Researcher: The surface our antibody Fv covers is a patch of strands and loops, edged by a helix, on an SCP2 domain-containing protein from Planctomycetota.

Target: MDVRFANPDQVSLLSHIFASILRRGLADAGVARKVAGLGRIGVEMAGMSITADFGDSSVTLSPGRESCRAWVGGGMADLLEVCLRGAVVRPWLEGRVAWGGNPFALLKLLAVLAAARK

Starting design: VH: EVQLQQSGAELVRPGALVKLSCKASGFTATGSYLHWVKQRPEQGLEWIGRILVRTGSTIYDPKFQGKASITADTSSNTAYLQLSSLTSEDTAVYYCARANPLLFFYAVDYWGQGTSVTVSS VL: DIQMTQSPASLSVSVGETVTITCRASENIYENLAWYQQKQGKSPQLLVYAVSNLADGVPSRFSGSGSGTQYSLKINSLQSEDFGNYYCQHQPNFFPVTFGGGTKLEIK

Backbone model:
Amino acid sequence: MDVRFANPDQVSLLSHIFASILRRGLADAGVARKVAGLGRIGVEMAGMSITADFGDSSVTLSPGRESCRAWVGGGMADLLEVCLRGAVVRPWLEGRVAWGGNPFALLKLLAVLAAARK
Amino acid sequence: EVQLQQSGAELVRPGALVKLSCKASGFTATGSYLHWVKQRPEQGLEWIGRILVRTGSTIYDPKFQGKASITADTSSNTAYLQLSSLTSEDTAVYYCARANPLLFFYAVDYWGQGTSVTVSS
Amino acid sequence: DIQMTQSPASLSVSVGETVTITCRASENIYENLAWYQQKQGKSPQLLVYAVSNLADGVPSRFSGSGSGTQYSLKINSLQSEDFGNYYCQHQPNFFPVTFGGGTKLEIK
């Protein structure tokens, strides 16, 4: 599954980091099939927002807030800890990471993140 | 048993300030969003804002910026709505309501009984 | 801002009839939609969440459907206790919560 930027000439550091994580996880064809057509997933980090739009064969990253199927938010360090270490339960229980929307969409995102850590 | 117990009715004068309370029981409010909703007589529901109780993080509808202030006290499991510079347009029933962080409840799933605020000269 | 347009604004029907209330969103809301019932003098109560899931204790005569920007609540075989106001609601993760304008259901 290909990871693209909606505005490739103006890509934030946050978008580059998230794209790198997604590319690593989406290299797993089984995981890529799970998220095909998933639609928009929002990530909000320290007041900055990225929308990942999962289509059939690619995911497009856009800056800013859009209407999403699901979302996750928190501080930079906490979200990076989730992405890099998979430690989601403690930050969530402590209120440092929040989420909303469709829970099955978020479980699919977590599968991408788990594959990225391999 | 989940309950949201709201404070009693208020009769206040224009220009005054009022602080309404909403005490949660049967669940720990810390991990929940608590919402405040206004309903003027014979009118629909208007969302005021929400608070994540653990952090005190708030989001408001723009038309309530400067009018409403939402706070919470984790030790008493209580959220508050403060309304300032009251006018007749603030005469309404004010509901608090819970949105559980479990995604099966995208909507507000439990409502308090409402607090009537009447602003009169 | 996402706007929720609800129709009809009011409806007068007989017990036993079937009604459909619609809610249109200004953009795709990805099924982040709920329906509430508010009886006269009472707090709102959750009827349906995530488009089609009935809340606990809600009779099976209620059903929700829709996707994208178009959603509906259907009430089969109306009962006298079903009169009141009905609201759709969008709860986005990043936007303020938005209620529809409401539908007043009156029983003839």

Modeller: All structures and binding effects here are predictions, not experimental findings. Numbering is sequential along each chain. Binder residues are marked heavy-chain or light-chain; the rest are the target's.

Researcher: Would heavy-chain F104G with light-chain F94V be a step backward?

Modeller: No, a predicted step forward, and both are kept. The glycine gives up packing against target P103 and F104 and just brushes W99 to G101. The valine trades G42, E44, R65 and W71 for E66 and S67. Less bulk may let the loops settle better, though neither mutation is isolated.

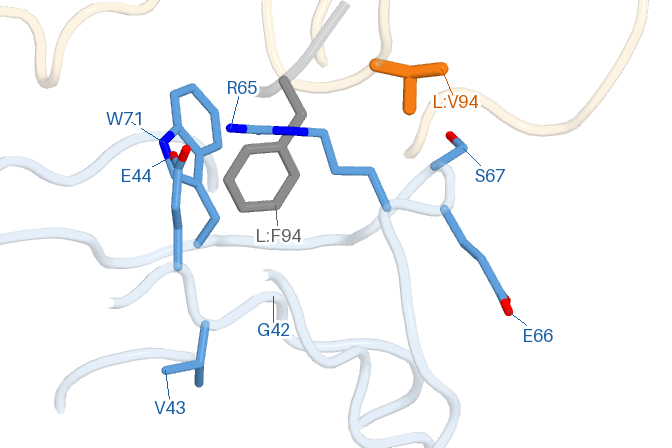
Light-chain F94V, old side chain gray and new orange, with target residues including R65, E66, S67 and W71 in blue. Here and below, any dashes link polar atoms that lie close in one sampled model; the text counts only contacts that most of the models share.

Researcher: Would swapping the running best for its light-chain P92T variant improve binding?

Modeller: Yes, a computed improvement, and it carries forward. Proline grazes W71; threonine grazes S67 too. Light-chain N93 gains a hydrogen bond to the E66 backbone, heavy-chain F105 meets W99, and heavy-chain R50 no longer sits near the like-charged R65. Removing proline may free the loop to position its neighbour.

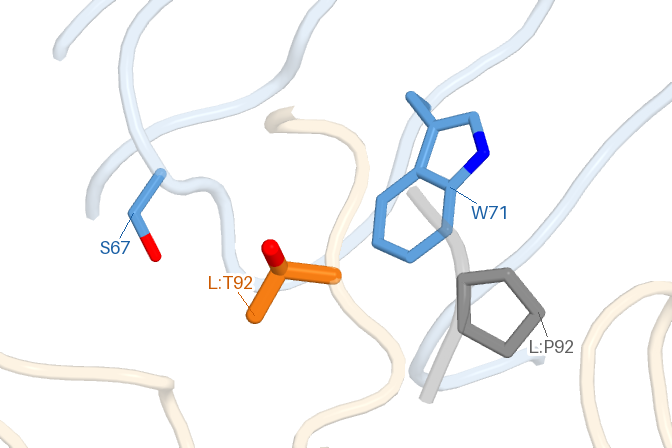
Light-chain P92T near target S67 and W71, with the old binder laid onto the new pose.

Researcher: Choose a label for light-chain Y30R, T92L and N93M: beneficial, detrimental or neutral.

Modeller: Strongly detrimental, as predicted. No reliable bound arrangement emerges. The original tyrosine lies against R40 and S67 to R69, where arginine might be repelled. Methionine cannot reproduce the asparagine's side-chain hydrogen bonds to the E66 and C68 backbone.

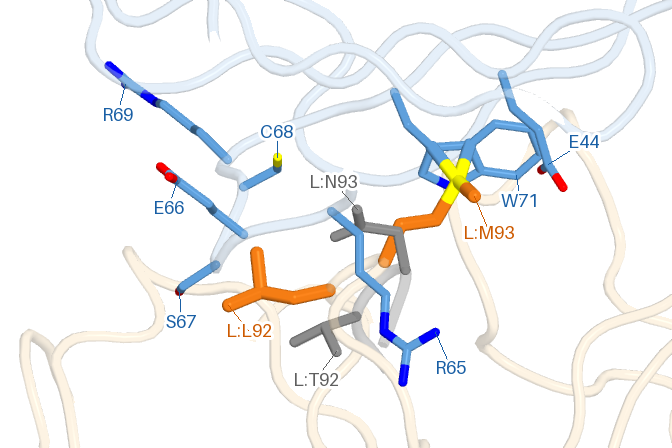
Light-chain N93M and T92L with target R65 to R69 and W71.

Researcher: Is heavy-chain Y106F with light-chain Q91N and V94Y likely to harm binding?

Modeller: Yes, harm is predicted. The phenylalanine retains W71 and the asparagine still skims it, while the new tyrosine covers R65 and E66 instead of E66 and S67. Heavy-chain F105 loses A98 and W99. Restored bulk at light-chain 94 may shift the fit.

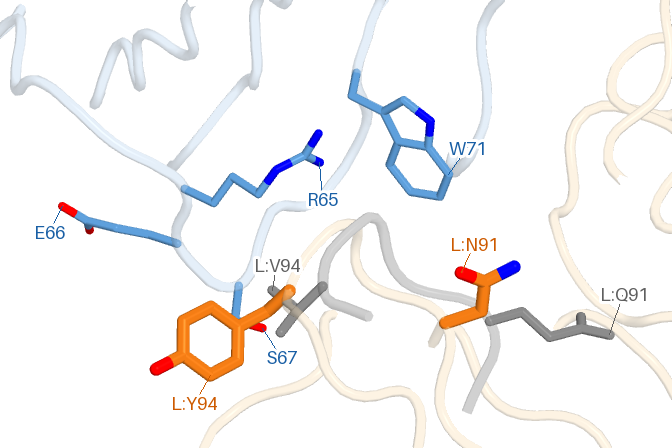
Light-chain V94Y and Q91N with target R65, E66, S67 and W71.

Researcher: Would heavy-chain R54G with light-chain Q91F and N93S set us back?

Modeller: Yes, modelled binding worsens sharply. Glycine forfeits the arginine's hydrogen bond to the E94 backbone, and phenylalanine finds no lasting partner. The shorter serine keeps the R65 and E66 bonds but misses C68. Light-chain E31 also loses its salt bridge to R69.

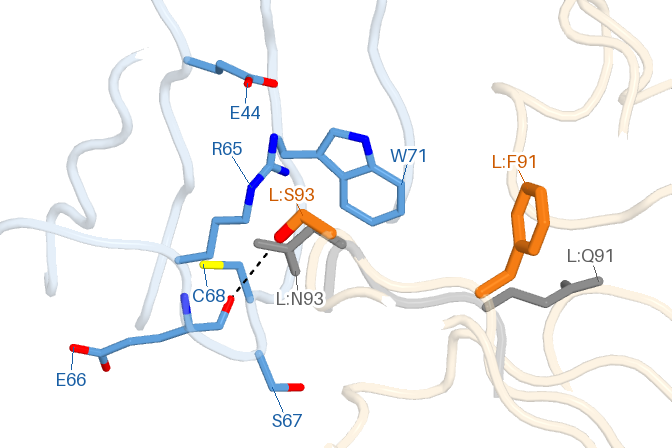
Light-chain N93S and Q91F with target R65 to C68 and W71.

Researcher: Would adopting heavy-chain Y106N with light-chain I29T and Y30V improve things?

Modeller: No, a large predicted setback, with no dependable placement. The isoleucine only brushes S67, but the tyrosines cover W71 and the R40 and R69 patch, respectively. Smaller replacements plausibly cannot supply that packing.

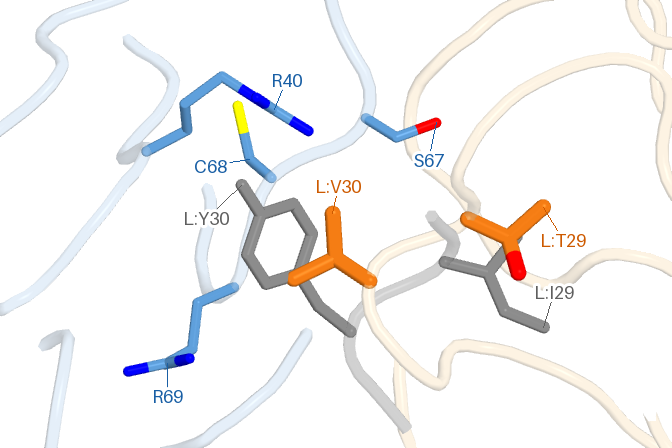
Light-chain Y30V and I29T with target R40 and S67 to R69.

Researcher: Beneficial, detrimental or neutral: heavy-chain Y33M with light-chain N28Q and Y30W?

Modeller: Neutral in the predictions, so the running best stands. Heavy-chain 33 has no stable contact either way. Light-chain 28 bonds to S67 through its backbone, which glutamine preserves. Tryptophan keeps the tyrosine's partners, adding G39 and a hydrogen bond to the S67 backbone, so another aromatic seems acceptable.

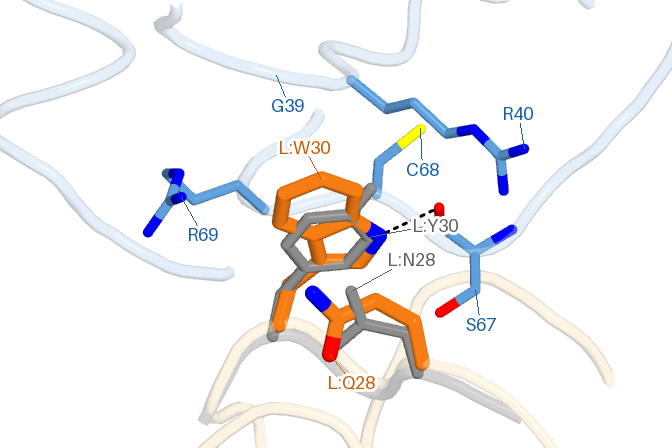
Light-chain Y30W and N28Q with target G39, R40 and S67 to R69.

Researcher: Are light-chain N32I and N93M likely to hurt?

Modeller: Yes, severe harm is expected, and the complex is uncertain. Both asparagines hydrogen-bond to the C68 backbone and rest against W71. Hydrophobic replacements would probably leave that polar backbone unsatisfied.

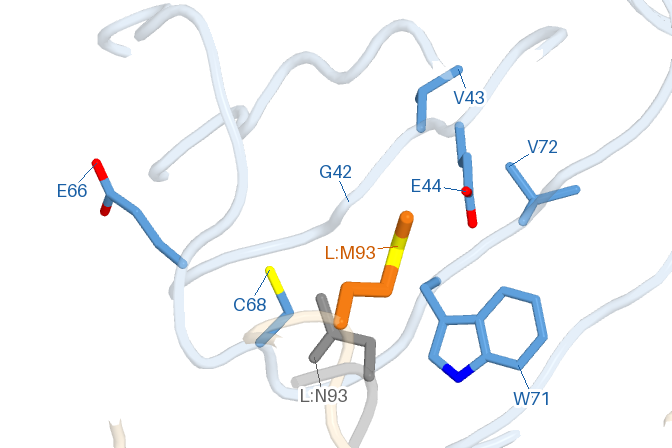
Light-chain N93M with target E44, E66, C68 and W71.

Researcher: Would light-chain Y30V, Q91Y and N93M be a step backward?

Modeller: Yes, predicted binding is far worse, and the new contacts cannot be trusted. The glutamine hardly reaches W71, so losing the aromatic packing and the asparagine's bonds seems the likelier cause, though the added tyrosine could crowd the site.

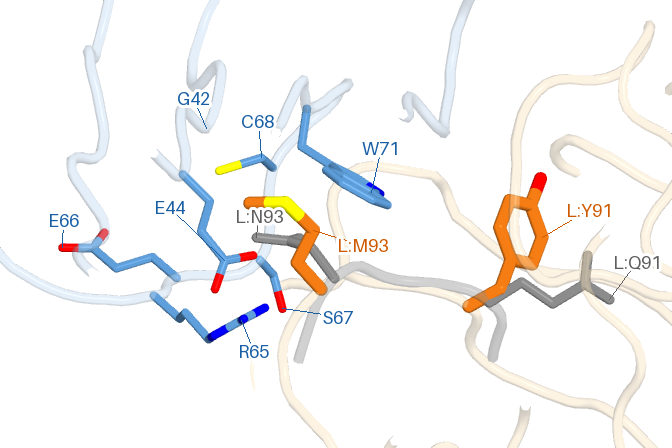
Light-chain N93M and Q91Y with target R65 to C68 and W71.

Researcher: Would switching to heavy-chain S57D improve our binder?

Modeller: No, it is computed as a lateral change and is not kept. Neither side chain engages the target steadily. Elsewhere, heavy-chain F105 exchanges packing against W99 for a backbone hydrogen bond with it.

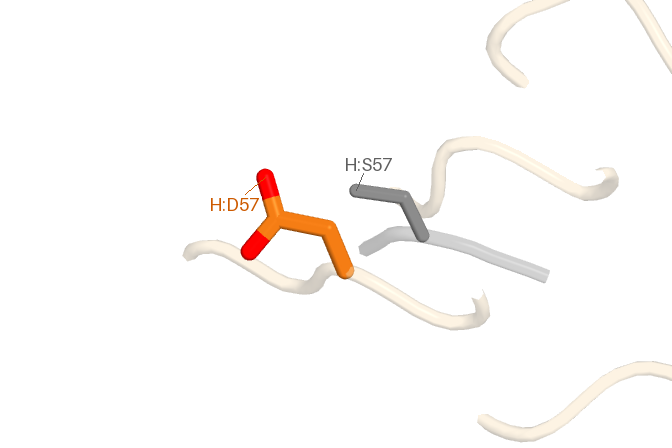
Heavy-chain S57D, with no target residue close enough to draw.

Researcher: Which label fits heavy-chain F105V with light-chain Q91I?

Modeller: Neutral, by prediction, and neither is retained. Valine loses the ring's packing against A98 and W99, leaving glancing contacts, while isoleucine skims W71 as glutamine does. That ring appears dispensable.

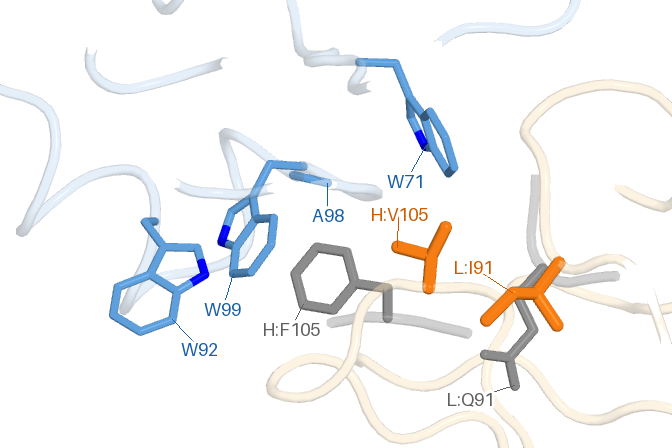
Heavy-chain F105V and light-chain Q91I with target W71, A98 and W99.

Researcher: Is heavy-chain L52I with light-chain Y30I and T92D likely to be harmful?

Modeller: Yes, predicted to be very harmful, with no credible bound structure. The leucine has no regular contact to lose. Isoleucine at light-chain 30 lacks the flat ring suited to lying against arginines, and aspartate may bring an awkward charge near S67 and W71.

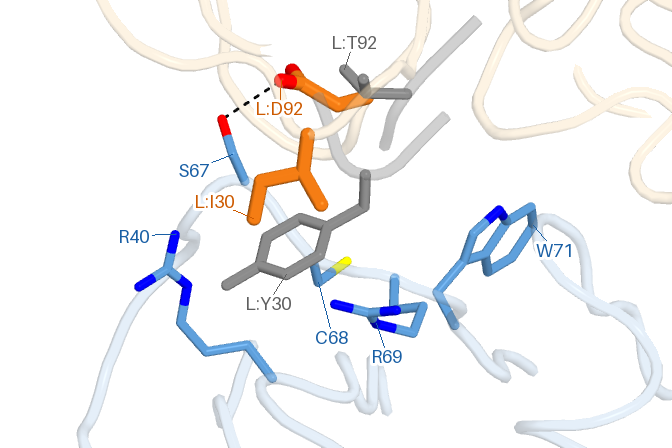
Light-chain Y30I and T92D with target R40, S67 to R69 and W71.

Researcher: Would heavy-chain G31R with light-chain N28Q and Q91T set us back?

Modeller: No, a predicted step forward, and all three join the running best. Arginine reaches the acidic E94, which glycine does not, although the contact is packing rather than a salt bridge. Glutamine keeps the S67 bond and threonine still grazes W71. The arginine is a plausible contributor, but no variant isolates it.

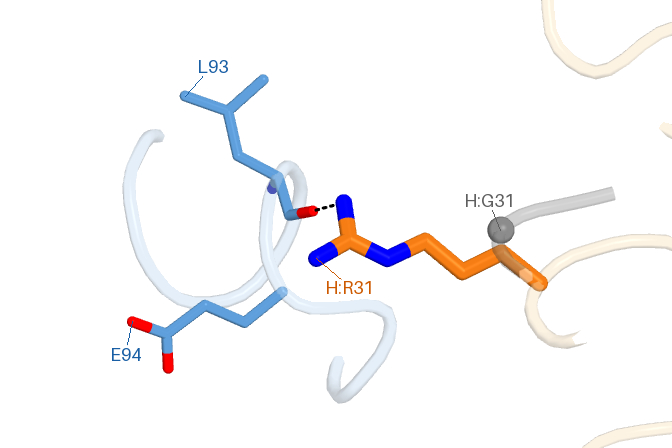
Heavy-chain G31R with target L93 and E94.

Researcher: Would adding heavy-chain G104Y and light-chain N32H improve on that?

Modeller: No, a major computed setback. Tyrosine finds no consistent contact where glycine brushes W99 to G101. Histidine leans on R69 but loses W71 and the hydrogen bonds to the C68 and R69 backbone. Light-chain N93 also loses its E66 and C68 bonds. Either larger side chain could be disrupting the fit.

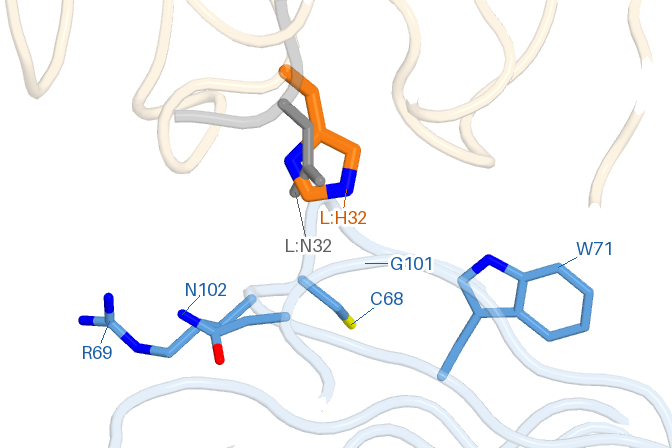
Light-chain N32H with target C68, R69 and W71.

Researcher: Which design is best overall?

Modeller: The one carrying heavy-chain G31R and F104G with light-chain N28Q, Q91T, P92T and F94V. Its predicted binding is far better than the start's, and its interface is confidently modelled.

Final design: VH: EVQLQQSGAELVRPGALVKLSCKASGFTATRSYLHWVKQRPEQGLEWIGRILVRTGSTIYDPKFQGKASITADTSSNTAYLQLSSLTSEDTAVYYCARANPLLGFYAVDYWGQGTSVTVSS VL: DIQMTQSPASLSVSVGETVTITCRASEQIYENLAWYQQKQGKSPQLLVYAVSNLADGVPSRFSGSGSGTQYSLKINSLQSEDFGNYYCQHTTNVFPVTFGGGTKLEIK

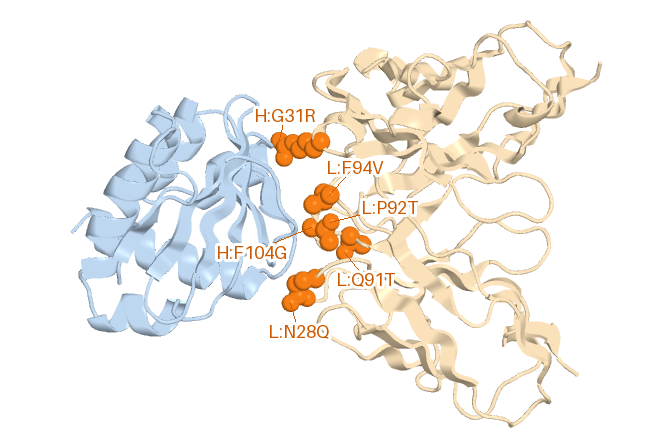
The final complex, target pale blue and binder pale orange, with side chains that differ from the start as orange spheres.

Researcher: What does this target want from a binder?

Modeller: The predictions favor a grip on the R65 to R69 loop and W71. That means tyrosine or tryptophan at light-chain 30, light-chain E31 pairing with R69, and asparagines at light-chain 32 and 93 bonding to the loop's backbone. The best design also rests heavy-chain Y106 on W71 and sets heavy-chain R31 and R54 by E94 and G95.

They prefer threonine to proline at light-chain 92, and small residues at light-chain 94 and heavy-chain 104. They discourage bulk at those last two sites, losing the light-chain 30 ring, or replacing either asparagine, although these warnings all come from combined mutations.